Interviewer: What surface does this nanobody cover on its target, a bacterial protein with a quercetin 2,3-dioxygenase C-terminal cupin domain?

Designer: It covers several strands and neighbouring loops, where nonpolar side chains lie among charged ones. All structures and outcomes here are computed, so effects on binding are plausible estimates rather than measurements.

Interviewer: The target sequence is: MVPDREGIAPRYEQKTFPDADKRGRLRLVGSSDGRDGSVVIHQDVELFAAILNAGEQVTLPLSTGRKAWLQVVRGTVAMNGQELDVGDGAAIEGEPTLTATAKVDGTEILVFDLP

The starting nanobody is: QVQLQESGGGLVMTGGSLRLSCAVSGRTDIRLVMAWFRQAPGKEREFVSGMFWINGLTYSADSVKDRFTISRDKTKNTVYLQMNSLKPEDTAVYYCAASRFGINPDSPSTTLYDYWGQGTQVTVSS

Predicted starting complex, target first:
Amino acid sequence: MVPDREGIAPRYEQKTFPDADKRGRLRLVGSSDGRDGSVVIHQDVELFAAILNAGEQVTLPLSTGRKAWLQVVRGTVAMNGQELDVGDGAAIEGEPTLTATAKVDGTEILVFDLP
Amino acid sequence: QVQLQESGGGLVMTGGSLRLSCAVSGRTDIRLVMAWFRQAPGKEREFVSGMFWINGLTYSADSVKDRFTISRDKTKNTVYLQMNSLKPEDTAVYYCAASRFGINPDSPSTTLYDYWGQGTQVTVSS
């Protein structure tokens, strides 16, 4: 279970991150120290956002012992080979990377890096 | 702010070897994606090799994957490109690049990399 991710997502939405910053990349939008202009999250969590057109990929490397959660906000994505539609979410643990490949234009995802 | 400084370029004969270094200084994010690009005269900058800093996974362009190896030394905050079996078509300015955000490290798009070194010239003569 991703702890408090619903509370984190609304706080991210209260701060504007231009689409250009998120295009084709996992832009850091939340962190414990607010680095790189991210929203301060008072938990051991990092939050990333991406906007992807069909065929574009992003990859989040995972440190040993950490997990990730991908939430599909819009569109369709394959996460490490698993297809997910809007509203879906899935966890990754025990793997060196989370790789997301968009299946349709305008796909938007959030990725949480969790303890 | 992350700063990158390349070194190790020079003139080398066909078939020779050269090792490039990229010193990484400033604030270092554990999520750095590091890459080498190169630009030959009259051509666009092209991807050579890349890696995730945190776990060391590497990717290389097909044209160099059997000859070039990217690596890192975490204690020196340095990324290397070992170039073997050099050919005249490898002549280019080689650039170290970095992104603090999650990109696929084999991405050819230069716009996804936030930091660039000044470049180092590699010239391969017959």
């Amino acid at each position: 279970m991703v702890p408090d991710r619903e509370g984190i997502a609304p706080r991210y939405e209260q701060k504007t991150f231009p689409d250009a910053d998120k295009r084709g990349r996992l832009r850091l939008v939340g962190s414990s120290d607010g680095r790189d202009g991210s929203v301060v999250i008072h938990q051991d969590v990092e939050l990333f956002a991406a906007i992807l057109n069909a065929g574009e990929q992003v990859t989040l490397p995972l440190s040993t012992g950490r997990k990730a959660w991908l939430q599909v906000v819009r569109g369709t994505v394959a996460m490490n080979g698993q297809e997910l539609d809007v509203g879906d979410g899935a966890a990754i643990e025990g793997e060196p990377t989370l790789t997301a490949t968009a299946k349709v234009d305008g796909t938007e995802i959030l990725v949480f890096d969790l303890p | 702010q992350v700063q990158l400084q390349e070194s190790g370029g020079g003139l080398v004969m066909t078939g020779g070897s050269l090792r490039l270094s990229c010193a990484v200084s400033g604030r270092t994010d554990i999520r750095l994606v590091m890459a080498w690009f190169r630009q030959a005269p009259g051509k666009e900058r092209e991807f050579v090799s890349g890696m995730f800093w945190i776990n060391g996974l590497t990717y290389s362009a097909d044209s160099v994957k059997d000859r070039f190896t990217i690596s890192r030394d975490k204690t020196k905050n340095t990324v290397y490109l070992q170039m073997n079996s050099l050919k005249p078509e490898d002549t280019a300015v080689y650039y170290c690049a970095a992104s603090r955000f999650g990109i696929n490290p084999d991405s050819p798009s230069t716009t996804l990399y936030d930091y660039w070194g000044q470049g180092t010239q590699v010239t391969v003569s017959s």

Numbering is sequential, with no antibody scheme, and mutations always refer to the binder. How does R100K/N104S in CDR3 fare?

Designer: It comes out behind the start in the prediction. K100 keeps the salt bridge to target D36, while S104 hydrogen-bonds to target Q57, as asparagine does, and also to T59. These contacts don't explain the loss.

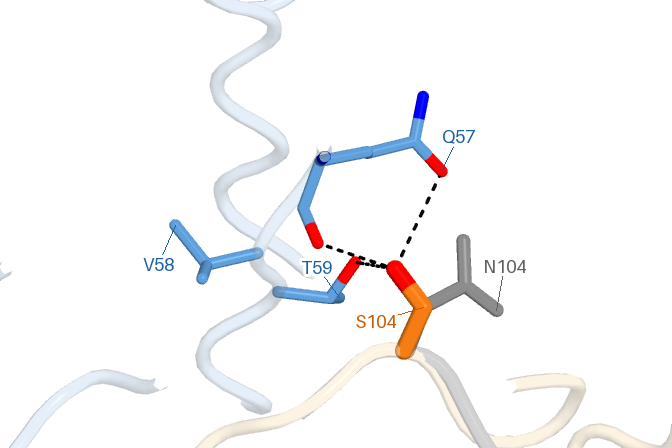
N104S beside target Q57, V58 and T59, with the old side chain gray, the new one orange and target residues blue. The close-ups each come from a single predicted structure, whose polar contacts are dashed; the text goes by what most predictions agree on, which may be fewer bonds.

Interviewer: What about G102P, also in CDR3?

Designer: It is a large predicted gain and becomes the running best. Glycine offers only a backbone hydrogen bond to target L26. Proline keeps that and nestles against target L26, F48, L60 and P61. It probably fills a nonpolar hollow and may stiffen the loop.

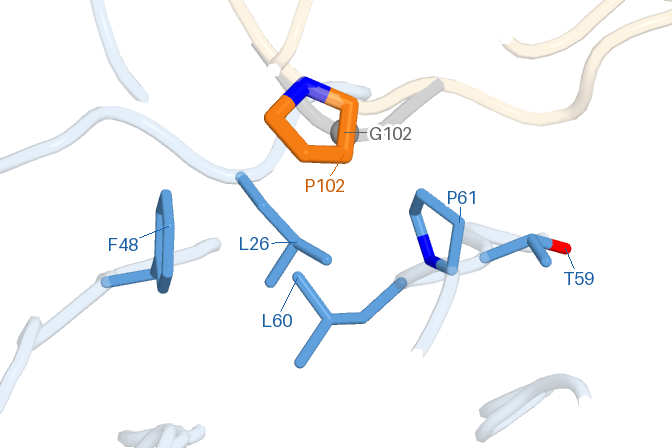
G102P with target L26, F48, L60 and P61.

Interviewer: And adding F52L/L57I in CDR2?

Designer: That design is superior by the score, so both mutations carry forward. L52 only grazes target T59 and P61, where phenylalanine rests firmly, and I57 keeps the contact with target P96. Binder I103 gains a backbone hydrogen bond to target T59, and binder P105 settles against that threonine. Removing the ring may let CDR3 sit closer, though neither mutation is isolated.

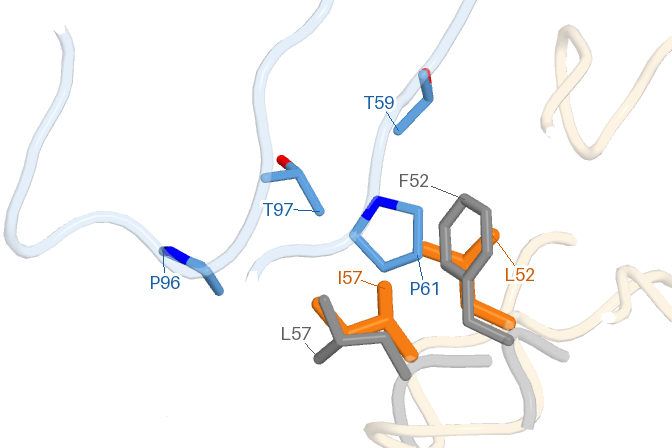
F52L/L57I near target T59, P61, P96 and T97.

Interviewer: What does I54D/P102W do?

Designer: It falls far behind the running best in the prediction. Both residues keep their target partners, but binder R31 loses target F48 and D113, and the I103 backbone bond goes. Tryptophan may crowd the hollow, and aspartate in CDR2 may suit nonpolar target P61 poorly.

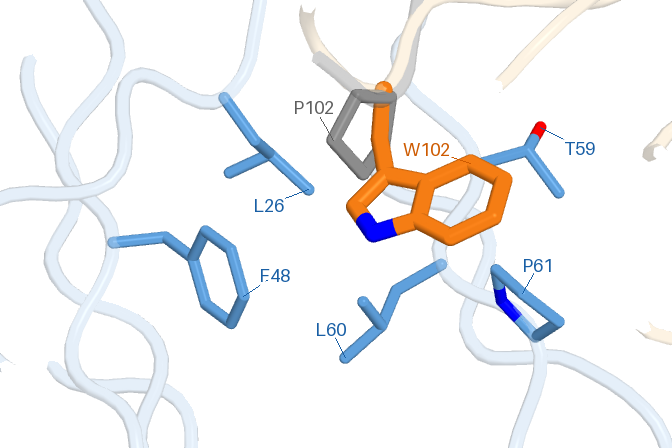
P102W with target L26, F48, L60 and P61.

Interviewer: How about I57S/P102G?

Designer: The predicted loss is large. Serine gives up target P96, while glycine keeps the backbone bond to target L26 but empties the hollow. This fits the earlier benefit of proline, although serine may contribute too.

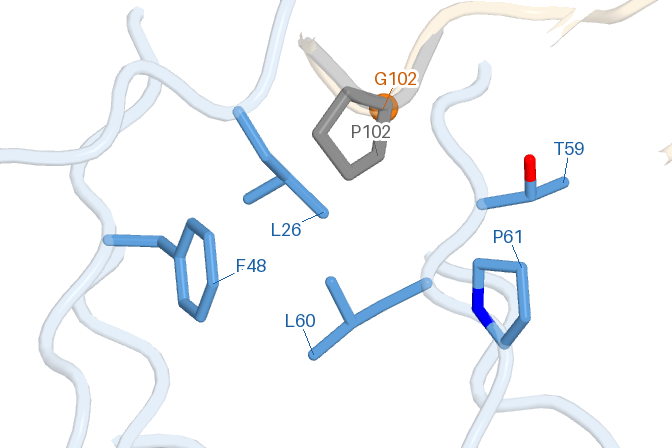
P102G with target L26, F48, L60 and P61.

Interviewer: And N104S alone?

Designer: It is inferior by the score. Serine still touches and hydrogen-bonds to target Q57, but the backbone-to-backbone bond there disappears, as does the one between binder I103 and target T59. Asparagine seems to hold this stretch better against the target's strand.

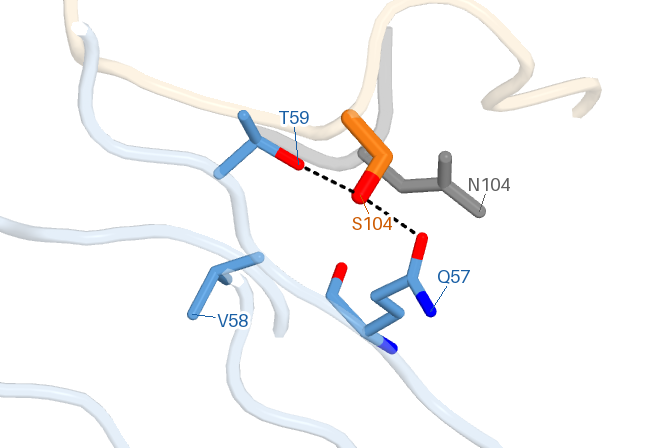
N104S beside target Q57, V58 and T59.

Interviewer: What happens with R31H/R100K?

Designer: The prediction is about level, so the running best stays. In CDR1, R31 forms salt bridges with target E46 and D113 and touches F48, L60 and P61. The shorter histidine keeps only F48 and a hydrogen bond to E46. K100 merely brushes target D36, losing the salt bridge. The contacts don't explain why this costs so little.

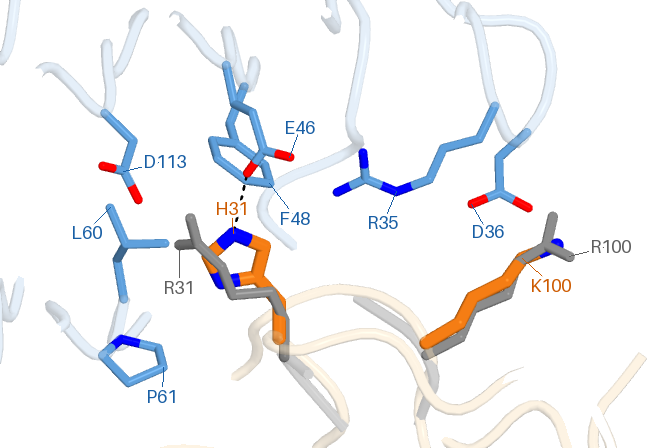
R31H/R100K with target D36, E46, F48 and D113.

Interviewer: What about R100L/I103W?

Designer: It comes out far behind in the prediction, with no reliable placement on the target. Leucine cannot replace the salt bridge to target D36, and tryptophan may be too bulky where I103 lies against target R25. Either could be responsible.

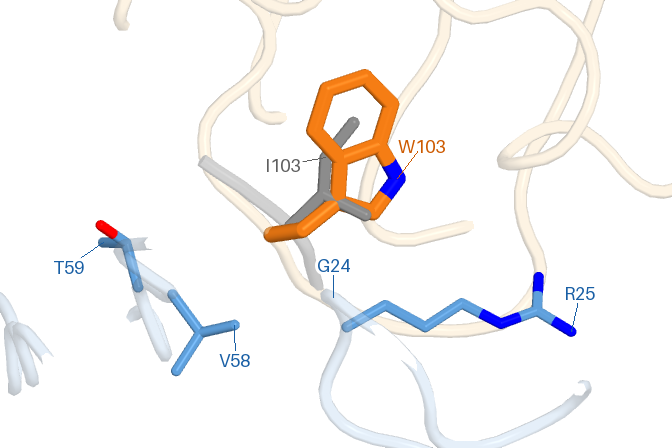
I103W near target G24, R25, V58 and T59.

Interviewer: And R31H by itself?

Designer: By the score it is essentially unchanged, and it isn't kept. Histidine again holds target E46 and F48, so arginine's salt bridges appear dispensable. Comparison with R31H/R100K suggests that lysine at binder position 100 also costs little here.

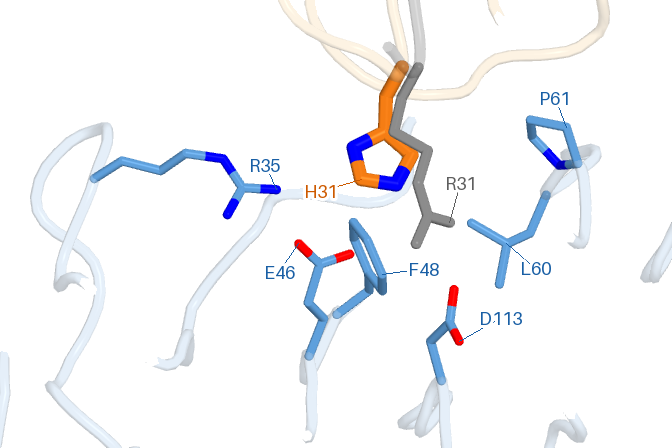
R31H with target E46, F48 and D113.

Interviewer: How does R100H/D114Y fare?

Designer: It is a large predicted loss, and its binding position is uncertain. The mutations remove the charges that pair with target D36 and R25, respectively. That plausibly loosens CDR3, but their effects can't be separated.

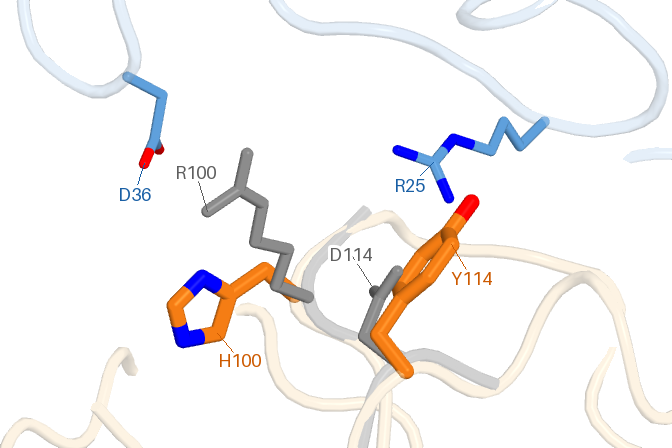
R100H/D114Y laid onto the earlier design's pose, near target D36 and R25.

Interviewer: What does T28I/P102A give?

Designer: A design far inferior by the score. Binder position 28, in CDR1, makes no lasting target contact either way. Alanine keeps target L26 and L60 but lets go of F48 and P61, while binder I103 and P105 lose their contacts with target T59. The cause could be less packing, a change in CDR1's shape, or both.

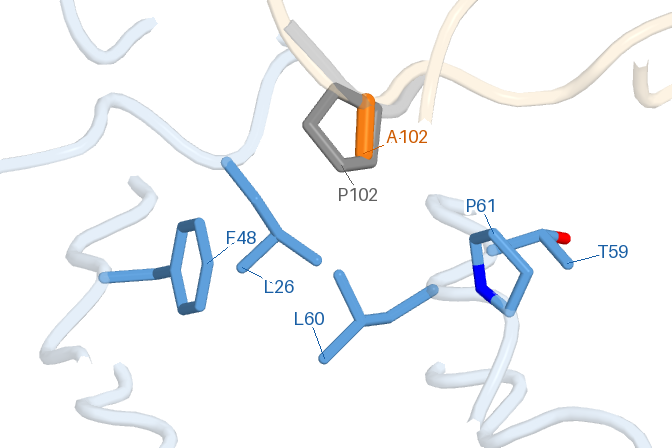
P102A with target L26, F48, L60 and P61.

Interviewer: And Y59G/L112I?

Designer: The prediction puts it far behind. Binder Y59 only skims target T59, and glycine loses even that. In CDR3, I112 trades packing on target G24 for a backbone hydrogen bond to R25. Binder I57, P102 and I103 also shed contacts, so the replaced residues may help support the loops.

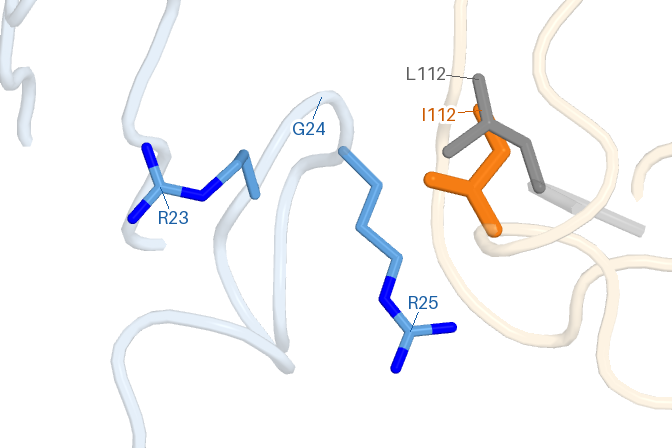
L112I near target R23, G24 and R25.

Interviewer: What about N55A/I103H?

Designer: That brings a large predicted loss. Alanine in CDR2 cannot make asparagine's hydrogen bond to the backbone of target P96. Histidine still lies against target R25 but loses the backbone bond to T59. Both losses could matter.

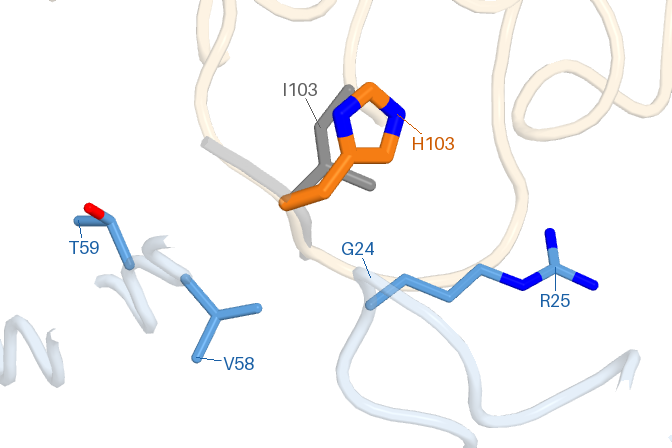
I103H near target G24, R25, V58 and T59.

Interviewer: And I54S/N55H?

Designer: It roughly ties in the prediction and isn't adopted. Serine has little contact with target P61, but histidine presses against P61 and P96 and hydrogen-bonds to the backbone of L62 and P96. That may offset the smaller side chain, along with binder D29's lost salt bridge to target R35.

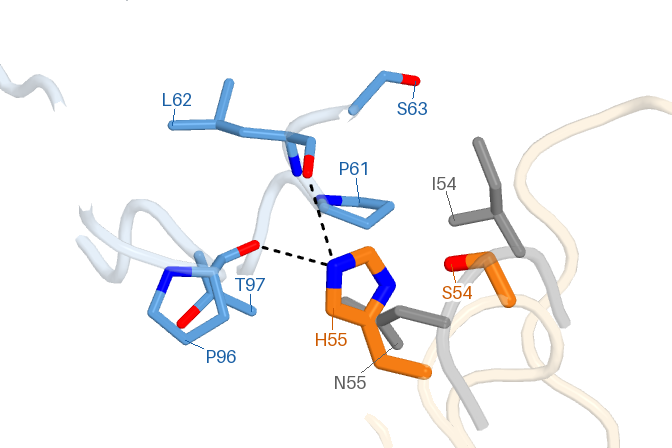
I54S/N55H with target P61, L62 and P96.

Interviewer: How does I54L/P102A do?

Designer: It comes out ahead in the prediction and becomes the running best. Leucine keeps target P61 and also reaches L62. Alanine again holds just target L26 and L60, but this time the binder's contacts with target T59 survive. Proline is therefore not essential, and the earlier loss with alanine probably involves T28I. Leucine's reach may explain the gain, though it isn't isolated.

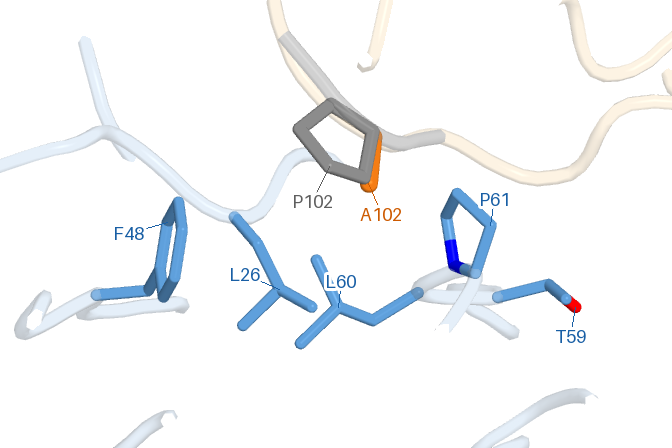
P102A with target L26, F48, L60 and P61.

Interviewer: What about L52V/I103N?

Designer: It is far inferior by the score, with no dependable pose. Valine shortens a residue that only lightly touches the target, and asparagine puts a polar group where isoleucine lies along target R25. Lost packing there is plausible but unproven.

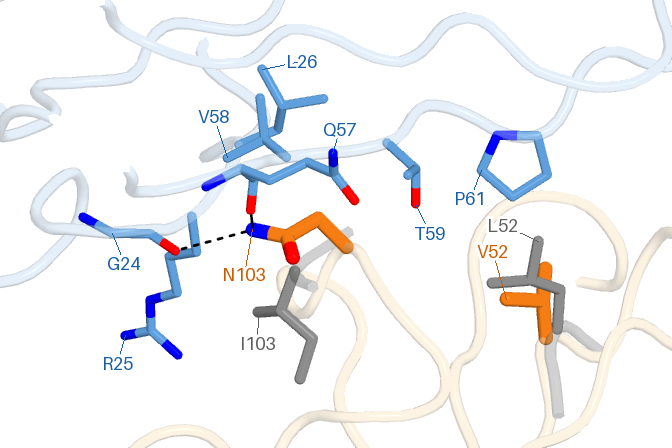
L52V/I103N near target R25, T59 and P61.

Interviewer: Which design is best overall?

Designer: The one carrying F52L/I54L/L57I/G102A, which is far ahead of the start in the prediction and has a confidently modelled interface.

Its sequence is: QVQLQESGGGLVMTGGSLRLSCAVSGRTDIRLVMAWFRQAPGKEREFVSGMLWLNGITYSADSVKDRFTISRDKTKNTVYLQMNSLKPEDTAVYYCAASRFAINPDSPSTTLYDYWGQGTQVTVSS

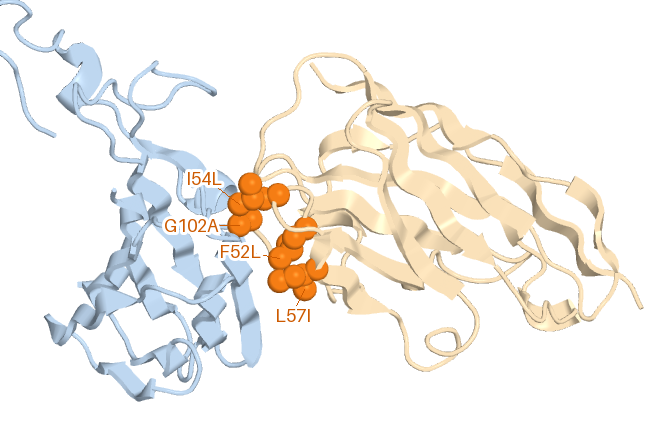
The final complex, with the target pale blue, the binder pale orange and side chains differing from the start as orange spheres.

Interviewer: So what does this target want from a binder?

Designer: The predictions favor a CDR3 whose backbone pairs with target L26, T59 and Q57. Binder position 102 suits a compact nonpolar residue, proline or alanine depending on context, flanked by F101 and I103 against target R25 and followed by asparagine at 104. The best design also keeps binder R100 facing target D36 and binder D114 facing target R25.

In CDR2, the predictions favor leucine at 52, aliphatic side chains at 54 and 57 against target P61, L62 and P96, and a hydrogen-bond donor at 55. Binder position 31 accepts arginine or histidine.

They disfavor serine at binder position 104 and glycine at 102. Tryptophan at 102, bulky or polar replacements at 103, and loss of the charges at 100 and 114 also look risky, though that evidence comes from paired mutations.